Editing an antibody Fv against monooxygenase YcnE

The starting design is an antibody Fv that sits mainly across helices of YcnE, a monooxygenase from Burkholderiales.

Target: MHYVFARITVKPEVAELAKSLLLDLVAKSRQHPGCMAYELFQQTEAPHVFQTVEHWKDKADAEAHMKTLHVGAALAAASPLLATGPEIVAYGRLA

Starting design: VH: EVQLQESGPSLVKPSQTLSLTCSVTGDSVTNGNWSWIRKFPGNKLEYMGYIILGGITYYHPSLKSRISITRDTSKNQYYLQLNSVTTEDTATYYCASQSNYVWGAGTTVTVSS VL: DIVLTQSPATLSVTPGDSVSLSCRASQSILKFLHWYQQKSHESPRLLIKYASQSMSGIPSRFSGSGSGTDFTLSINSVETEDFGMYFCQQLYSLPFTFGGGTKLEIK

Predicted structure:
Amino acid sequence: MHYVFARITVKPEVAELAKSLLLDLVAKSRQHPGCMAYELFQQTEAPHVFQTVEHWKDKADAEAHMKTLHVGAALAAASPLLATGPEIVAYGRLA
Amino acid sequence: EVQLQESGPSLVKPSQTLSLTCSVTGDSVTNGNWSWIRKFPGNKLEYMGYIILGGITYYHPSLKSRISITRDTSKNQYYLQLNSVTTEDTATYYCASQSNYVWGAGTTVTVSS
Amino acid sequence: DIVLTQSPATLSVTPGDSVSLSCRASQSILKFLHWYQQKSHESPRLLIKYASQSMSGIPSRFSGSGSGTDFTLSINSVETEDFGMYFCQQLYSLPFTFGGGTKLEIK
Repeated sequence: MHYVFARITVKPEVAELAKSLLLDLVAKSRQHPGCMAYELFQQTEAPHVFQTVEHWKDKADAEAHMKTLHVGAALAAASPLLATGPEIVAYGRLA
Repeated sequence: EVQLQESGPSLVKPSQTLSLTCSVTGDSVTNGNWSWIRKFPGNKLEYMGYIILGGITYYHPSLKSRISITRDTSKNQYYLQLNSVTTEDTATYYCASQSNYVWGAGTTVTVSS
Repeated sequence: DIVLTQSPATLSVTPGDSVSLSCRASQSILKFLHWYQQKSHESPRLLIKYASQSMSGIPSRFSGSGSGTDFTLSINSVETEDFGMYFCQQLYSLPFTFGGGTKLEIK
């Protein structure tokens, strides 16, 4: 069991564009081997801030997913939209 | 202000390896989208590939067997290597930041005997 | 690969004319479309990002519109400094691709 949380902060003026790109990413990511859940959230008071909550069978599956072409495209397309670098952190489940 | 500058040979013989350097000032090559793009005679542009966050690379499928993009964070540079060149690789080569919307001045490379 | 088709290939005008340049994508790219200007012996300059967002310092006579598959760059009252090549680029799907360009030239 391997959990990954990614915080994605974009420039406010491109929030709707980023949302569309990230929803496309979610749909494709849910189809990957070892993806047990892949959820996307938008901060209600800061709509330019997004959060993924990802649950992977193991670390190797999450790492393989990061190397796919569709994730590469999403990262490259999102790069000019970012206000800051994305924060991608693995977590252990406590409860 | 972000600035990019290409350097390398202007003439390369067929079957050799083309090696170019992009020197970056005003930003770190550790983060962002650091791309190579080339313009053929006749004004056709081709996106060759990138290196981005975490050292993740992408290469155009037509080049994937011959291309390598790497970086050196201590020198704040990133590099293009294109193996086994032919005359069809004759082009003006640009390094570009897709995150800062800045292109280098470009360097013309001729592949000829 | 997503093909971007620019038309016309060449556009001959006199200063003061207003013009529209077309870029059509072979499939939807949302608004992930950039417009560049490139003059002889210069690197490309980004004019319009994300279909309609003008870059800082770009004259207000340049504007972009469209989404999905059909995109337009408009130049209201062309000036002599505007002559050169114009390219569109999509950044939606890898490989990222460019249009073939439109040459804007003096009549």

Numbering is sequential along each chain. Heavy-chain loops cover target Leu69 through Pro86, with hydrogen bonds from heavy-chain Tyr50 to the target's Gly72 backbone and from heavy-chain Ser99 to target Ser79. Light-chain Phe32 and Tyr50 lie against a hydrophobic patch formed by target Leu17, Leu21 and Leu81. All structures and outcomes here are computed, not measured. Each design is compared with the reference, the best design so far.

1. The heavy-chain edits are phenylalanine in place of Ile52, which rests on target Leu75, and isoleucine in place of Gln98, which grazes target Pro80. The light-chain edits are glutamate in place of Leu94 and tyrosine in place of Phe96, residues covering target Gly72, Ala73 and Ala76. The design is predicted to perform far worse than the reference. No reliable pose emerges; a charge against that small, nonpolar surface is one possible cause.

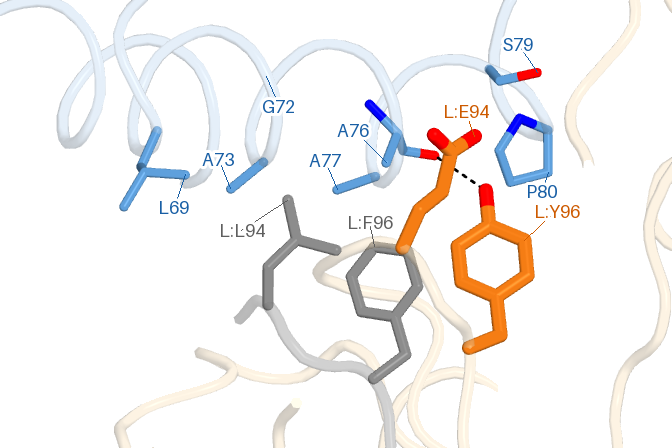
Light-chain Phe96 to tyrosine and Leu94 to glutamate near target Gly72, Ala73 and Ala76, with old side chains gray, new ones orange and target residues blue. Dashes in these pictures mark polar contacts in a single prediction; some don't hold up in repeat predictions, and the text doesn't count them.

2. Tyrosine goes in place of heavy-chain Ile52, on target Leu75, and glycine in place of light-chain Ser93, which has no stable contact. So edited, the binder is expected to bind more strongly. Tyr52 keeps the Leu75 contact, hydrogen-bonds to its backbone and reaches target Ser79, while Gly93 brushes target Ala73. The added hydrogen bond plausibly helps, though neither edit is isolated. This design becomes the reference.

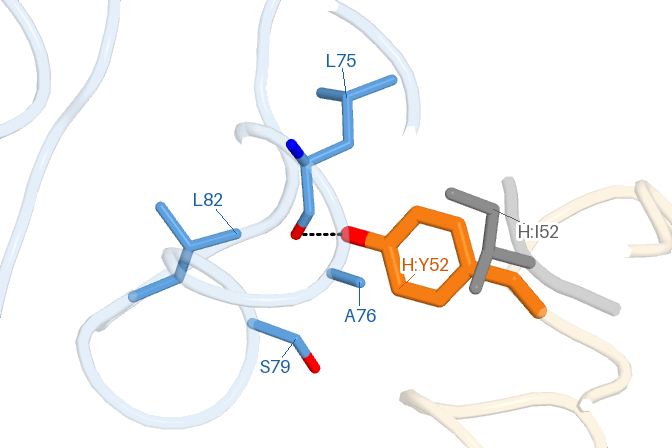
Heavy-chain Ile52 to tyrosine, beside target Leu75 and Ser79.

3. Valine goes in place of heavy-chain Tyr101, which lies on target Pro80. The light chain takes threonine in place of Leu30, against target Ser20, with phenylalanine in place of Lys31 and valine in place of Gln53, both skimming target Leu17. These edits greatly loosen the predicted grip. The binding arrangement is uncertain; losing the ring against proline may contribute.

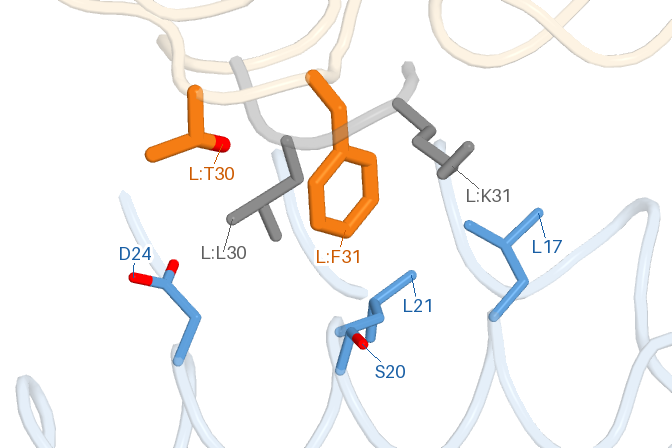
Light-chain Lys31 to phenylalanine and Leu30 to threonine, near target Leu17 and Ser20.

4. Glutamate goes in place of light-chain Tyr50, which covers target Leu17 and Leu81, and serine in place of light-chain Tyr92, which hydrogen-bonds to target Asp24 and Lys28. Predicted affinity falls far below the reference. The complex cannot be placed reliably. Glutamate likely suits the leucines poorly, and serine is probably too short for the polar partners.

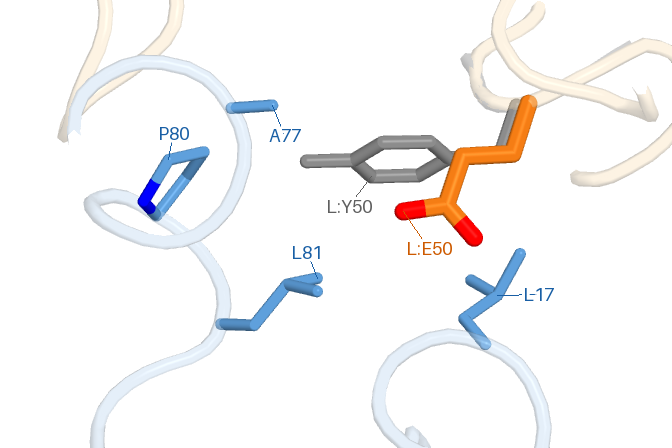
Light-chain Tyr50 to glutamate, overlaid on the earlier pose, near target Leu17 and Leu81.

5. The heavy chain takes isoleucine in place of Tyr52, bonded to target Leu75, and glutamine in place of Leu53, which grazes target Pro86. The light chain takes asparagine in place of Lys31, near target Leu17, and glutamate in place of Leu94, on target Gly72 and Ala73. The calculations strongly disfavor complex formation and give no trustworthy pose. Trading leucines for polar residues beside nonpolar surface may be costly.

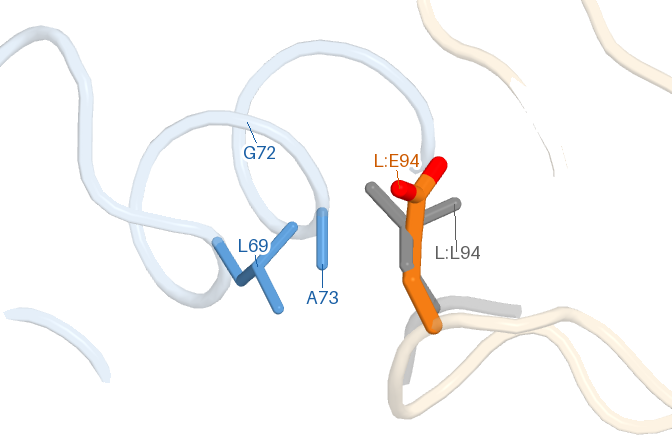
Light-chain Leu94 to glutamate, overlaid on the earlier pose, near target Gly72 and Ala73.

6. Glycine goes in place of heavy-chain Tyr101, on target Pro80, and tyrosine in place of light-chain Phe96, on target Ala76. This is likely a far poorer binder than the reference. Tyr96 gains a hydrogen bond to the Ala76 backbone, but Gly101 holds nothing. The pose shifts: light-chain contacts grow, while heavy-chain Tyr50 loses target Gly72 and Ala76. As in design 3, removing the Tyr101 ring is a suspect.

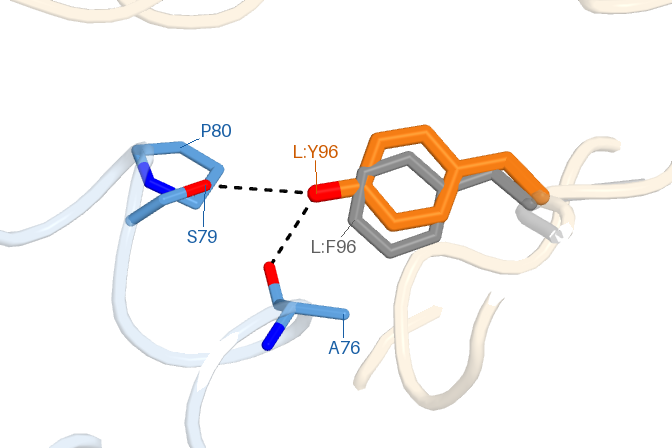
Light-chain Phe96 to tyrosine beside target Ala76, with the old binder overlaid on the new pose.

7. Tryptophan goes in place of both light-chain Lys31 and Gln53, each only lightly touching target Leu17. The design performs far worse in the prediction. Its placement is unresolved, so contacts offer no explanation; such large rings may crowd this edge.

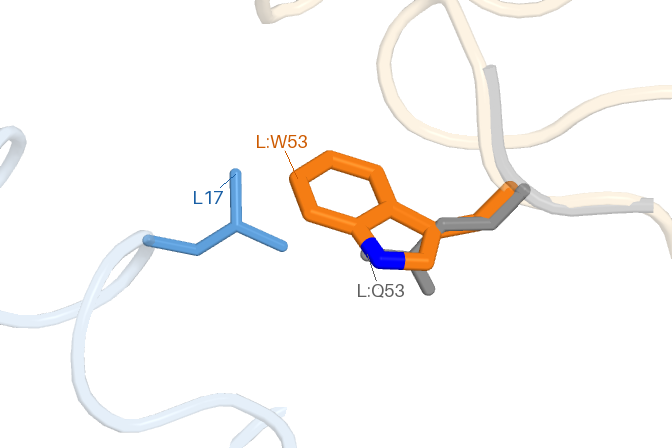
Light-chain Gln53 to tryptophan, overlaid on the earlier pose, near target Leu17.

8. Phenylalanine goes in place of heavy-chain Tyr52, bonded to the target's Leu75 backbone, and alanine in place of light-chain Gly93, which brushes target Ala73. With these edits, the binder is expected to bind less strongly. Phe52 still meets target Leu75 and Ser79 but cannot make the hydrogen bond, and Ala93 adds no contact. The hydroxyl seems useful in this pose, although alanine may share the cost.

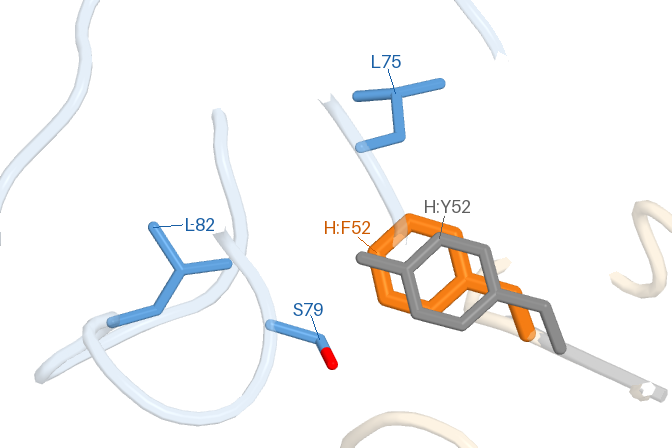
Heavy-chain Tyr52 to phenylalanine, beside target Leu75 and Ser79.

9. Phenylalanine in place of heavy-chain Tyr52, on target Leu75, now comes with glutamate in place of light-chain Leu94, on target Gly72 and Ala73. The pair loosens the modelled grip. Phe52 leaves Leu75 for target Leu82, and Glu94 moves to target Ala76. Heavy-chain Asn33 gains a hydrogen bond to target Ser79, but heavy-chain Tyr50 and Tyr58 lose contacts, and the exchange apparently does not pay.

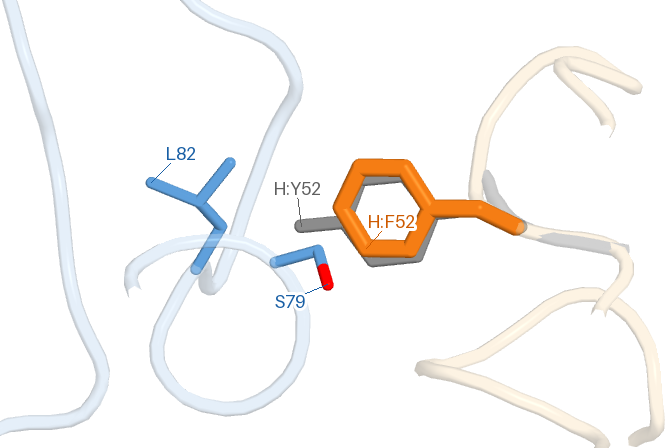
Heavy-chain Tyr52 to phenylalanine near target Ser79 and Leu82, with the old binder overlaid on the new pose.

10. Threonine goes in place of heavy-chain Ser99, bonded to target Ser79, and serine in place of light-chain Gly93, beside target Ala73. Computed affinity drops far below the reference. Both positions keep their contacts, but heavy-chain Tyr50 slips off target Ala76 and Tyr52 off Ser79. Added bulk may disturb these neighbors, though the contacts hardly explain so large a drop.

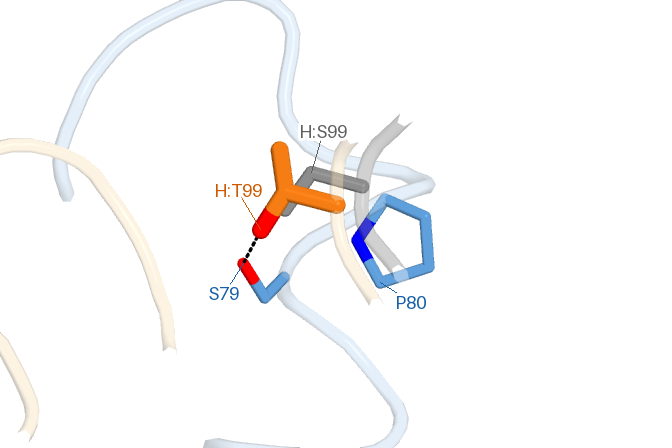
Heavy-chain Ser99 to threonine, near target Ser79 and Pro80.

11. Asparagine goes in place of heavy-chain Tyr50, which holds target Gly72 and Ala76, and tyrosine in place of heavy-chain Ser99, bonded to target Ser79. The calculations weigh heavily against complex formation. No dependable pose results. Asparagine probably covers less of the helix, while tyrosine may overfill the serine's space.

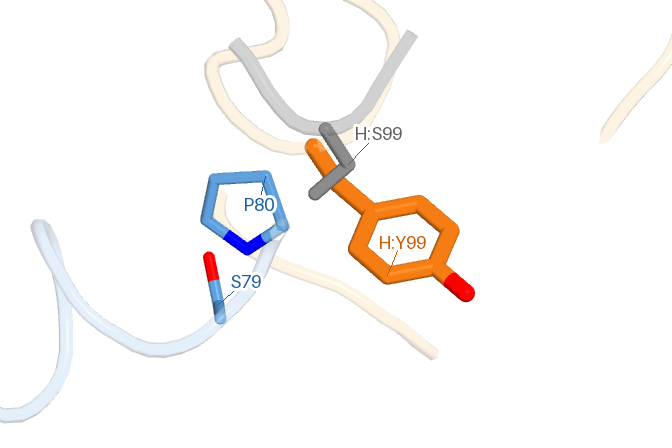
Heavy-chain Ser99 to tyrosine, near target Ser79 and Pro80.

12. Aspartate goes in place of light-chain Leu30, against target Ser20, and tyrosine in place of light-chain Leu91, which skims target Ala77. The result is likely a much poorer binder, with no settled position on the target. Aspartate could be repelled by nearby target Asp24, and tyrosine could be too bulky.

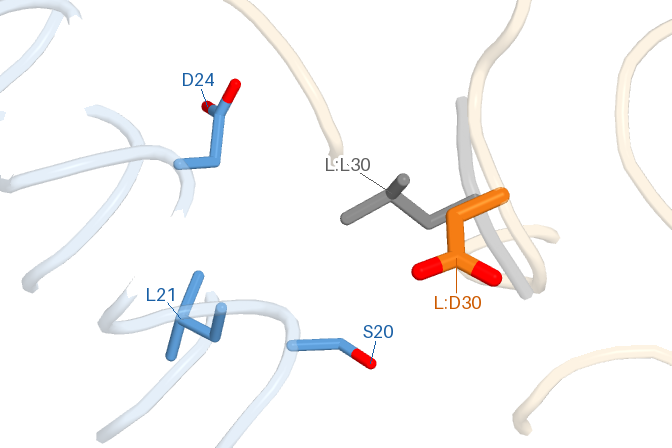
Light-chain Leu30 to aspartate, near target Ser20 and Asp24.

13. Arginine goes in place of heavy-chain Gly32, which grazes target Ser79, and phenylalanine in place of light-chain Tyr50, on target Leu17 and Leu81. The design is predicted to perform worse than the reference. Phe50 keeps both leucines, and Arg32 finds no lasting partner. These small contact changes leave the cause unclear.

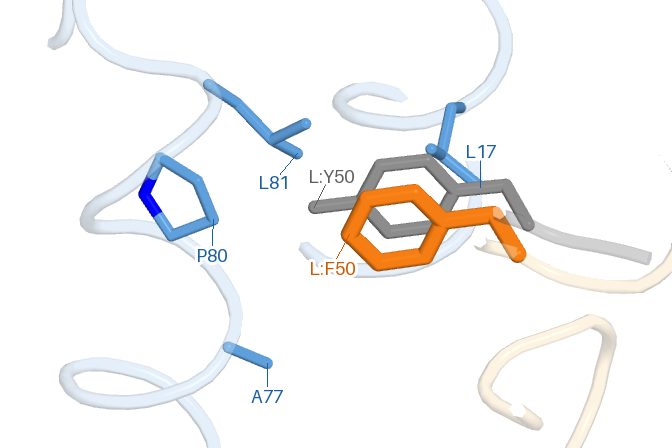
Light-chain Tyr50 to phenylalanine, beside target Leu17 and Leu81.

14. Tryptophan goes in place of light-chain Tyr50, on target Leu17 and Leu81, and isoleucine in place of light-chain Leu94, on target Gly72 and Ala73. The edited binder is expected to bind far less strongly. Yet Trp50 adds target Val14 and Pro80 to the leucines, and Ile94 keeps its partners. The contacts do not explain the loss; touching more surface need not mean fitting it better.

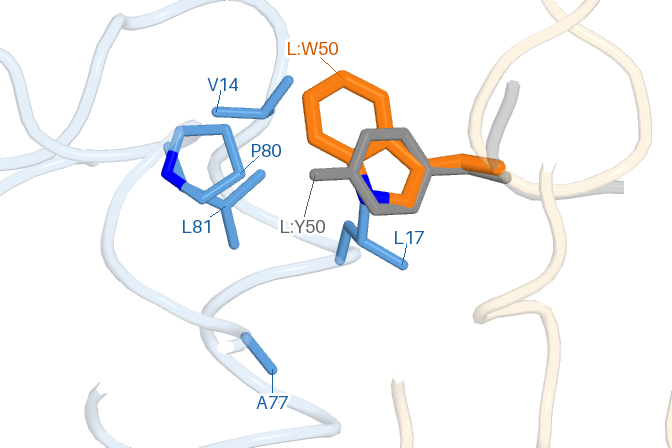
Light-chain Tyr50 to tryptophan, among target Val14, Leu17, Pro80 and Leu81.

15. The heavy chain takes isoleucine in place of Tyr52, bonded to target Leu75, and methionine in place of Gln98, which grazes target Pro80. The light chain takes arginine in place of Leu30, against target Ser20, and tyrosine in place of Phe96, on target Ala76. Together they greatly improve the predicted grip. Met98 settles on Pro80, Arg30 hydrogen-bonds to Ser20, Tyr96 bonds to the Ala76 backbone, and Ile52 meets target Ser79.

The pose shifts. Heavy-chain Tyr50 loses its bond to target Gly72, and heavy-chain Asn33 replaces Ser99 in bonding to target Ser79. Methionine plausibly suits the nonpolar proline, and arginine the vicinity of target Asp24. Ile52 and Tyr96 also appear in losing designs, so their value probably depends on their companions. All these edits enter the new reference.

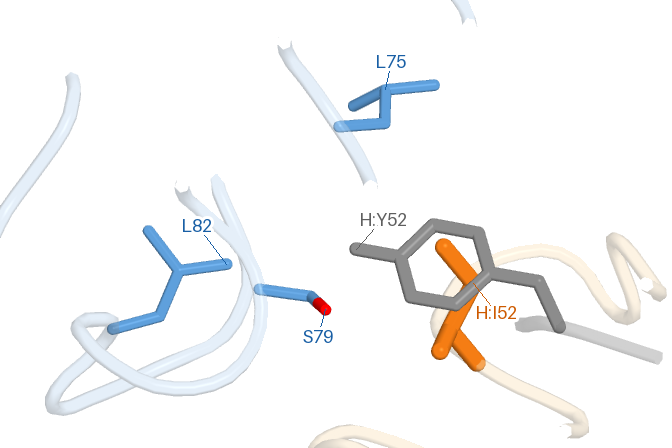
Heavy-chain Tyr52 to isoleucine, near target Leu75, Ser79 and Leu82.

16. Phenylalanine goes in place of both heavy-chain Leu53, on target Pro86, and heavy-chain Gly54, which has no stable contact. Predicted affinity increases over the reference. Phe53 spans target Leu75, Leu82 and Pro86, Phe54 reaches Pro86 and Ile88, and heavy-chain Ile56 now meets Leu75. The rings likely bury a hydrophobic patch that was only partly covered. Both edits are kept.

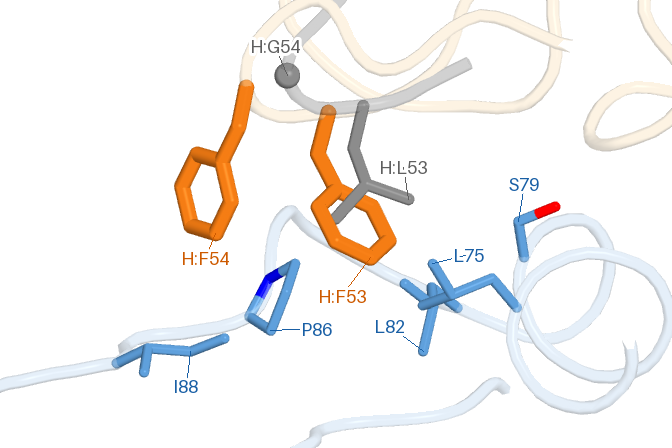
Heavy-chain Leu53 and Gly54 to phenylalanine, near target Leu75, Leu82, Pro86 and Ile88.

Design 16 is the best overall, predicted to bind far better than the start, with a confidently modelled interface. It carries heavy-chain Phe53, Phe54 and Met98 and light-chain Arg30, Gly93 and Tyr96; heavy-chain position 52 is isoleucine again.

Final design: VH: EVQLQESGPSLVKPSQTLSLTCSVTGDSVTNGNWSWIRKFPGNKLEYMGYIIFFGITYYHPSLKSRISITRDTSKNQYYLQLNSVTTEDTATYYCASMSNYVWGAGTTVTVSS VL: DIVLTQSPATLSVTPGDSVSLSCRASQSIRKFLHWYQQKSHESPRLLIKYASQSMSGIPSRFSGSGSGTDFTLSINSVETEDFGMYFCQQLYGLPYTFGGGTKLEIK

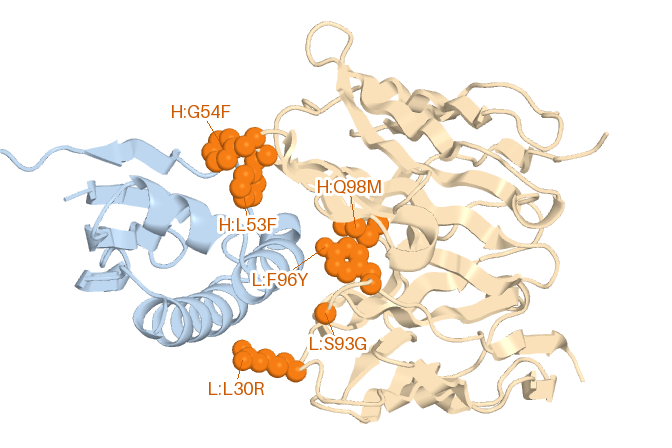
The final complex, with the target pale blue, the binder pale orange and side chains that differ from the start as orange spheres.

The predictions favor broad hydrophobic coverage of this target. Heavy-chain Phe53 and Phe54 cover the patch of target Leu75, Leu82, Pro86 and Ile88, and heavy-chain Met98 covers target Pro80. Light-chain Phe32 and Tyr50 cover the patch around target Leu17 and Leu81, while light-chain Leu94 and heavy-chain Tyr50 rest on target Ala76.

They also favor matched polar partners: light-chain Tyr96 for the target's Ala76 backbone, heavy-chain Asn33 for target Ser79, and heavy-chain Tyr101 for target Lys11. In the final model, positive light-chain Arg30 and Lys49 form salt bridges with target Asp24 and Glu13, respectively.

The predictions disfavor designs with acidic residues at light-chain 30, 50 or 94, tryptophans around target Leu17, a smaller residue at heavy-chain 101 or a larger one at heavy-chain 99. Every edit comes with others, so these preferences are inferences from combinations.